A tryptophan near the very start of the target chain marks our site, alongside a helix and a run of strands. The target is a DUF2794 domain-containing protein from Maricaulis, and its partner is a 68-residue minibinder. Every structure and every shift in binding here comes from computation, not from measurement.

Here is the target: MWTRQELDAILSLYGQFVARGEWKDYAIDGLRDTAVFSIFRRHSEMPMFTVVKTPADAHRQGMYKVVALGGQILKRGHDLKQVLRIFDKKRFNVID

And here is the starting binder: SRAVRRFREAAERMPRSRLRRAARAVSRYLGIAPPPPGASARAARSLVVYLYEQSDDPQVRRILESFV

Here is the predicted structure of the unmutated complex.
Amino acid sequence: MWTRQELDAILSLYGQFVARGEWKDYAIDGLRDTAVFSIFRRHSEMPMFTVVKTPADAHRQGMYKVVALGGQILKRGHDLKQVLRIFDKKRFNVID
Amino acid sequence: SRAVRRFREAAERMPRSRLRRAARAVSRYLGIAPPPPGASARAARSLVVYLYEQSDDPQVRRILESFV
């Protein structure tokens, strides 16, 4: 599940992108073994990105990852804030 | 859990404005960023249901229930 600090980091980042008009919606889910934050370009589409926490992966490649539409892992690691820096590159701007 | 199911069902019936107020109130209590002002009902509902279900702080449930 997401900790308070993790939720704060994700929601703060999300708010910046909403202000820019790039992200339209989100959903937060908790499963037994994973936590998921889904990012939507539009309200009724499949998520454009998902941020996934899998605690069982902490001692492997890291418990956090960002997954694109289609299942490609864009970034994974041990530190949520470092993984979220994938969004600093702005590769997901609308026209692309 | 029966309490979580009842809350989820109630949240499905809450108007967007009440969901957003509930999300802001619980976010303030937890010290996390609130949903942005244009947040959809889906976003606000998912946050409040998630926090109701997953939080072990009974004050979180009390805050959220006050908006039902």

A binder loop lies along the target's helix, while the binder's third helix follows the strand around target I28 and reaches that tryptophan, W2. Each round makes substitutions in the current lead, the best binder so far.

We begin with I32→V + P36→S, and predicted affinity decreases. In the binder's loop, I32 rests against target R4, L7 and D8, and P36 against target Y14 and V18. The variant cannot be placed reliably, but both substitutions remove nonpolar surface, a plausible cost.

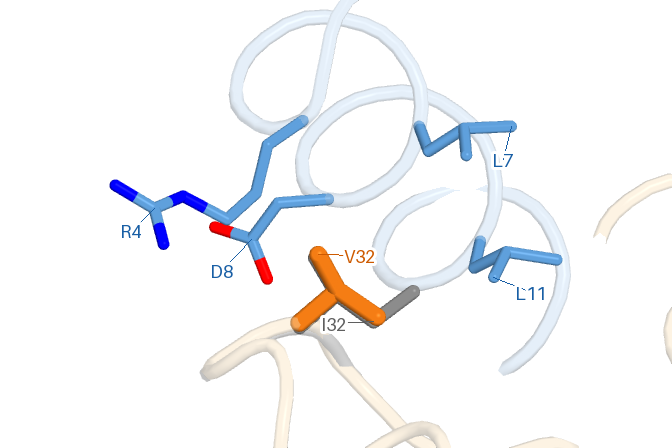
I32→V, with the old side chain gray, the new one orange, and target R4, L7, D8 and L11 blue. In every panel, a dashed line is a polar contact in that particular model; some don't hold up in repeat predictions, and the text doesn't count them.

Next, S46→D + L47→M scores far below the starting design. On the third helix, S46 hydrogen-bonds to the backbone of target I28, and L47 leans on that same residue. No dependable pose emerges; a charge pressed against the strand may be unwelcome, though the methionine could share the blame.

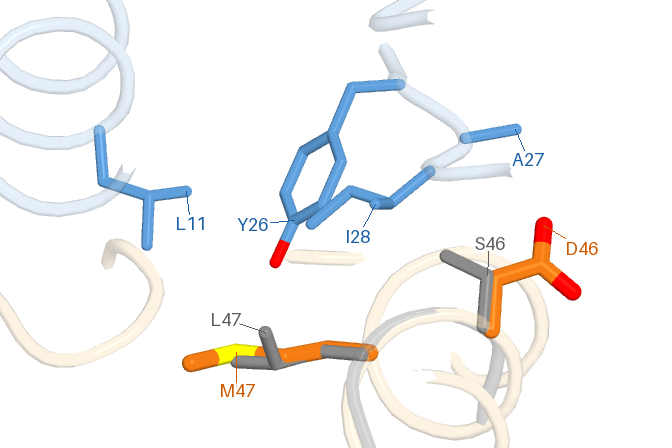
S46→D + L47→M, laid onto the earlier pose beside target L11, Y26, A27 and I28.

Round three, A33→P, is predicted to improve binding. This loop position gives up its backbone hydrogen bond to target D8, and the proline ring nestles against target D8, L11 and S12. Binder I32 loses target R4, but binder P35 now meets target Y26, and the backbone of binder S40 bonds to target D25. Proline may hold the loop in a useful shape. This becomes the current lead.

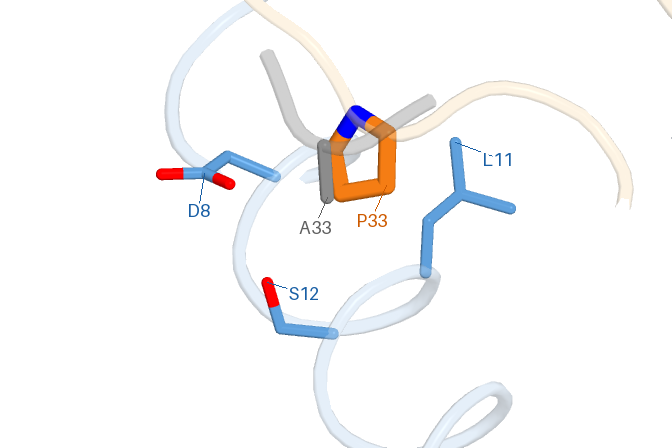
A33→P beside target D8, L11 and S12.

With L30→K + A39→K, computed binding goes down sharply. L30, on the second helix, bonds through its backbone to target R4, while the loop's A39 only grazes target K24, D25 and H43. The variant's placement is uncertain, but each lysine would sit near a positive charge, so repulsion is possible.

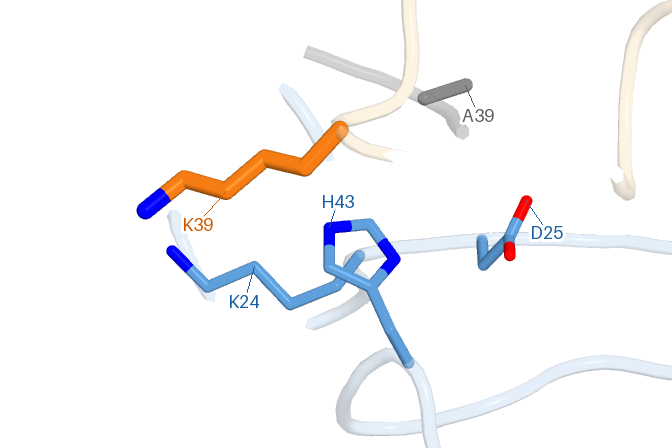
A39→K, laid onto the earlier pose near target K24, D25 and H43.

A43→L, on its own, underperforms badly in silico. This third-helix alanine sits against target Y26, and with leucine there is no convincing complex. Presumably the helix lies too close to admit the larger group.

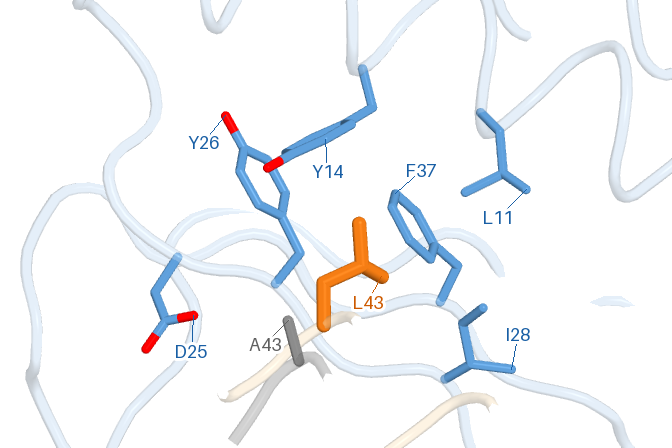
A43→L among target L11, Y14, D25, Y26, I28 and F37.

Now R42→V + Q54→E, which is predicted to impair binding. On the third helix, R42 forms a salt bridge with target D25, bonds to the backbone of target S44 and touches target A27 and F40. Valine merely brushes the strand. Binder position 54 touches target M1 either way, so losing the arginine seems the likelier cause.

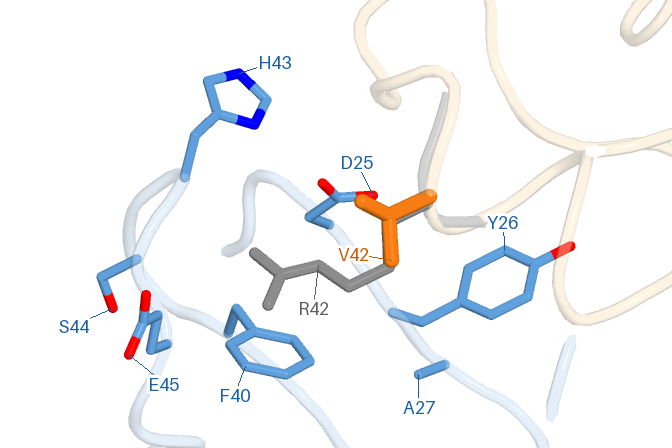
R42→V with target D25, Y26, A27, F40, H43 and S44.

In round seven, A39→V + Q54→Y scores above the current lead. Where alanine hardly reached, V39 now meets target Y14 and D25. Y54 keeps the contact with target M1 and adds target G30, hydrogen-bonding to its backbone. Both larger side chains appear to fill open space, and we cannot divide the credit. Both are carried forward.

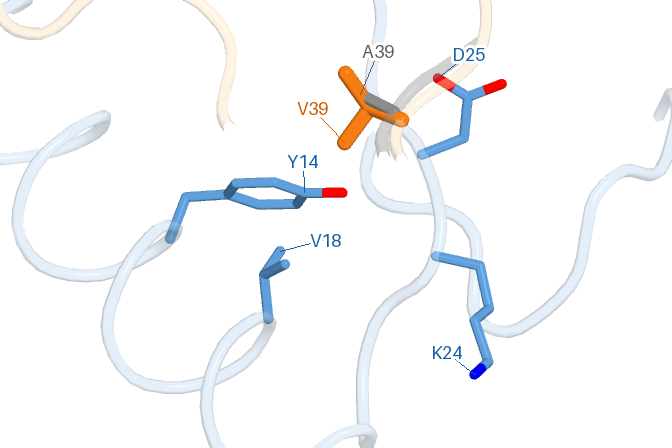
A39→V beside target Y14, V18, K24 and D25.

For P35→M + S46→R, predicted affinity decreases steeply. The loop's P35 had rested on target Y26, and binder S46 fitted against target A27 and I28. With no trustworthy pose, we can only infer a looser loop, a crowded strand, or both.

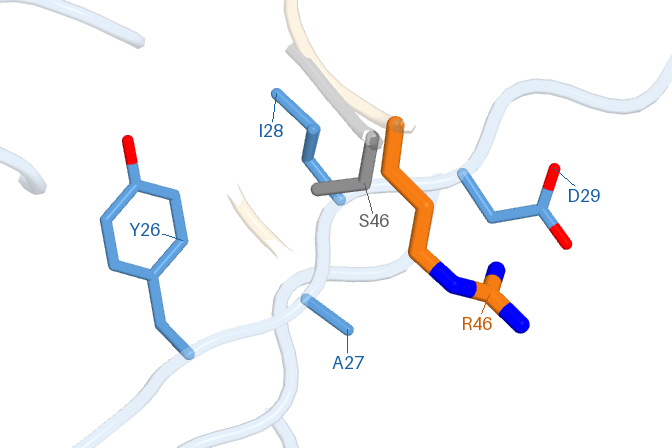
S46→R beside target Y26, A27, I28 and D29.

What about S46→V alone? It scores far below the current lead. Valine lacks the hydroxyl that can bond to the backbone of target I28, and it adds a branch. The complex is left unresolved, but this isolated substitution suggests that serine's small size, its hydrogen bond, or both matter here.

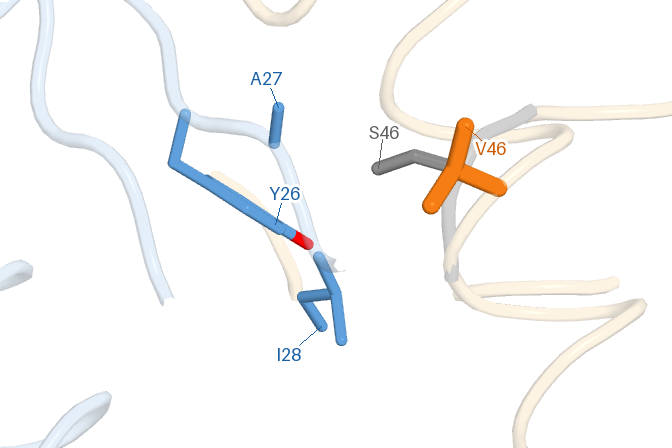
S46→V beside target Y26, A27 and I28.

Round ten brings Y50→F + L51→Y, and computed binding goes down a long way. On the third helix, Y50 spans target M1, W2, I28, D29 and G30 and bonds to W2's backbone, while L51 scarcely reaches target L7. The variant has no settled position; the missing hydroxyl at 50 or the added bulk at 51 could be responsible.

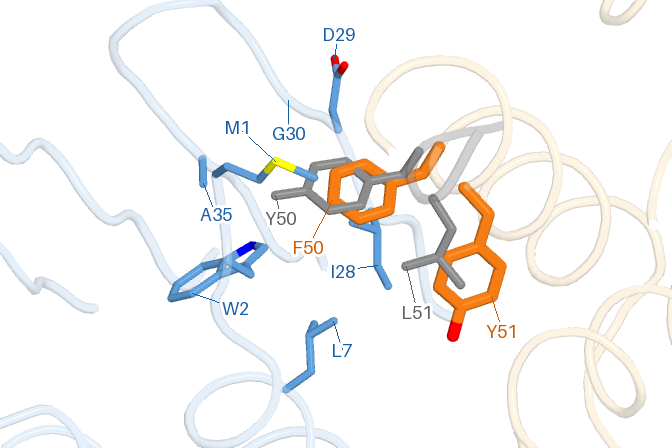
Y50→F + L51→Y among target M1, W2, L7, I28, D29 and G30.

Then L47→V, which is predicted to impair binding severely. Leucine reaches target I28; the shorter valine touches target Y26 instead, as binder V39 now does too. Those new contacts apparently cannot replace leucine's fit, and valine is also less comfortable in a helix.

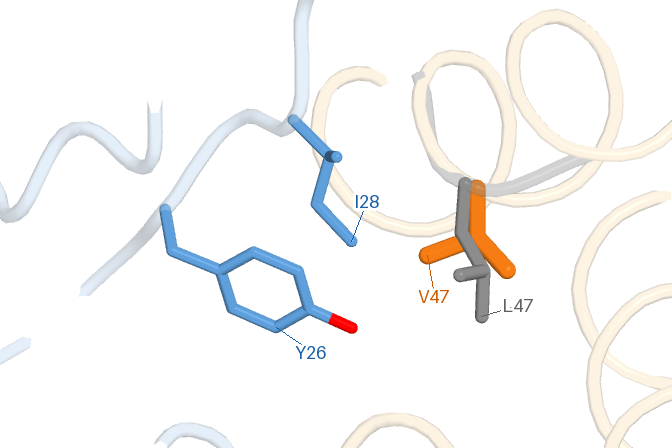
L47→V with target Y26 and I28.

L30→R + L47→P underperforms by a wide margin in silico. Arginine would bring a positive charge near target R4, while proline removes the leucine that meets target I28 and may distort the third helix. Neither idea can be checked, since the variant's docking is unreliable.

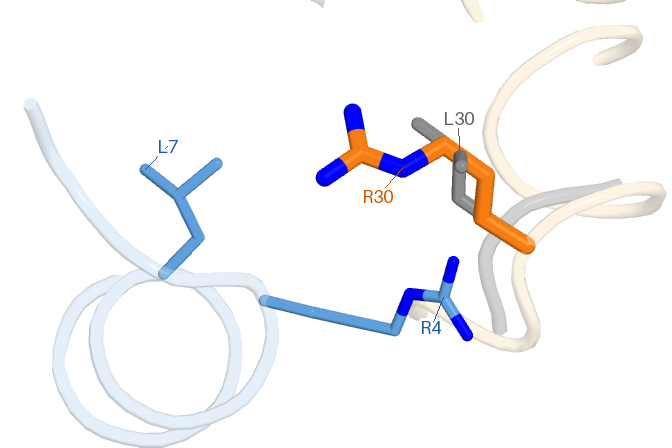
L30→R, laid onto the earlier pose near target R4 and L7.

We return to the third helix with A43→V, and predicted affinity decreases greatly. No clear arrangement replaces alanine's fit against target Y26. Taken with the leucine result, this suggests room for little more than a methyl group.

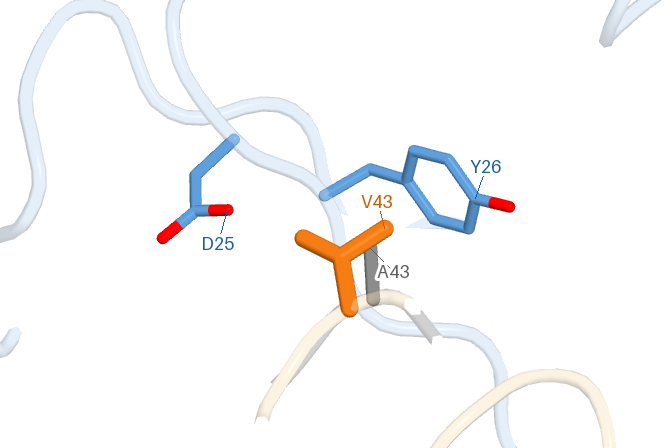
A43→V beside target D25 and Y26.

With L30→M + S40→H, computed binding goes up. M30 loses the backbone bond to target R4 and only skims it. In the loop, S40's hydrogen bonds to target D25 give way to a bond between the backbones of H40 and target K24, with the histidine lying against target D25 and H43. Binder V39 gains target V18, binder R42 switches its hydrogen bond from the backbone of target S44 to that of Y26, and binder S46 loses some contact with target I28. A reseated loop may explain the gain, though neither substitution is tested alone. Both join the current lead.

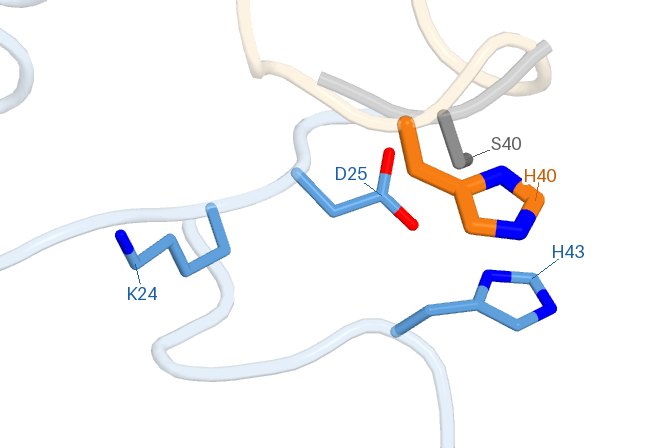
S40→H beside target K24, D25 and H43.

Next, L47→F + Y50→H scores far below that design. Phenylalanine may be too bulky where leucine meets target I28, and histidine may be too short to copy tyrosine's bond to the backbone of target W2. There is no reliable structure to decide between them.

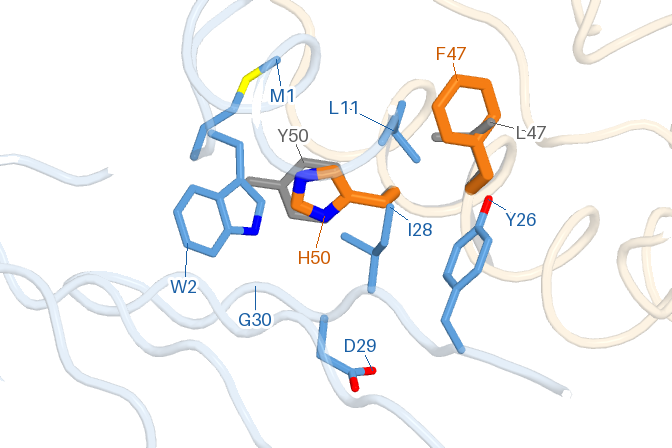
L47→F + Y50→H among target M1, W2, L11, Y26, I28, D29 and G30.

H40→R + L47→E is predicted to impair binding heavily. Arginine would add positive charge beside target K24, and glutamate would set a charge against the nonpolar target I28. Either mismatch is plausible, although the pose itself is in doubt.

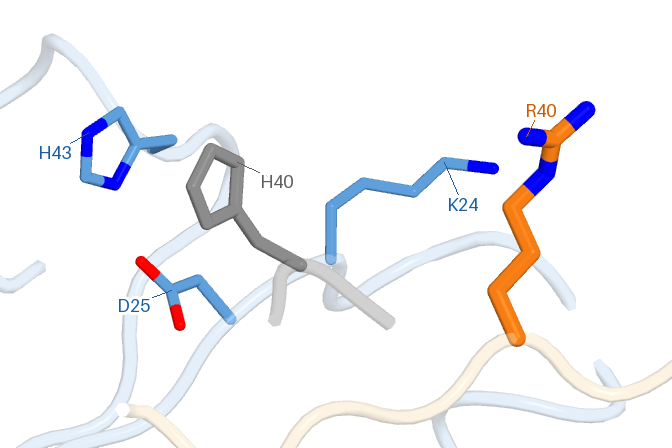
H40→R, laid onto the earlier pose near target K24, D25 and H43.

In round seventeen, P33→L + Y50→V greatly underperforms in silico. L33 keeps target L11 and S12 but lets go of D8. V50 touches target M1 and I28, losing D29, W2 and the hydrogen bond to W2's backbone. Binder S46 regains its fuller contact with target I28, but binder I32 loses target L7, and binder R42 its bond to target Y26. The tyrosine looks the larger loss, though the proline may matter too.

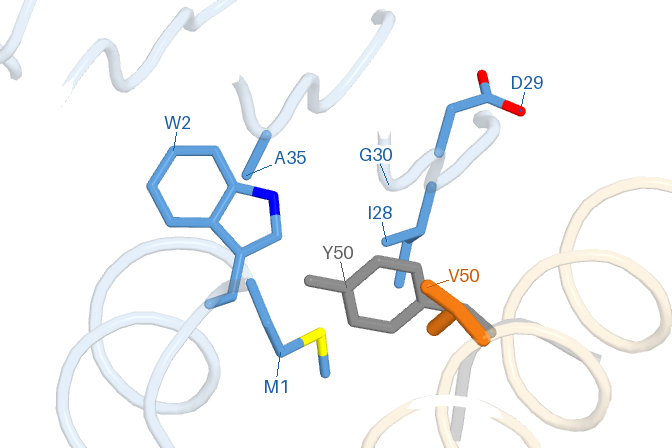
Y50→V among target M1, W2, I28, D29, G30 and A35.

So the best design is the one from round fourteen, carrying L30→M + A33→P + A39→V + S40→H + Q54→Y. It scores far above the start, and its interface is predicted with confidence.

Here is its sequence: SRAVRRFREAAERMPRSRLRRAARAVSRYMGIPPPPPGVHARAARSLVVYLYEYSDDPQVRRILESFV

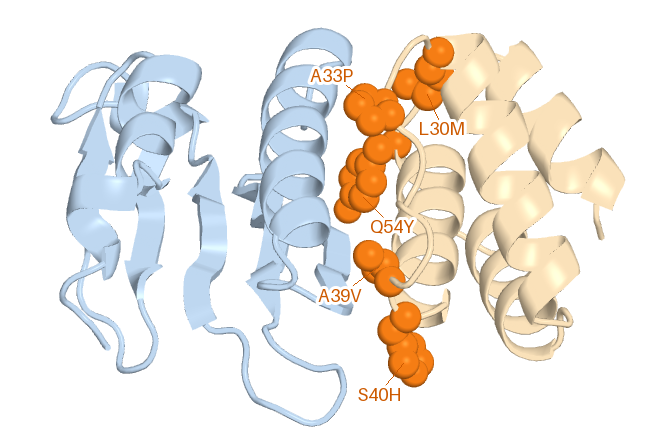
The whole final complex, with the target pale blue, the binder pale orange and side chains that differ from the start as orange spheres.

What, then, does this target want? Along the binder's third helix, the predictions favor a tiny alanine at 43 against target Y26, a small hydrogen-bonding serine at 46, and leucine at 47 against target I28. Single substitutions support all three. Paired substitutions also point to arginine at 42 for target D25, and to tyrosines at 50 and 54 for the backbones of target W2 and G30.

In the binder's loop, they favor proline at 33 and, again from paired substitutions, nonpolar I32, P36 and V39 against the target's helix, with histidine at 40 beside target D25 and H43. They argue against enlarging 43 or 46, shortening 47 or giving up the tyrosine at 50, and, more tentatively, against placing charge next to target I28 or positive side chains near target R4 and K24.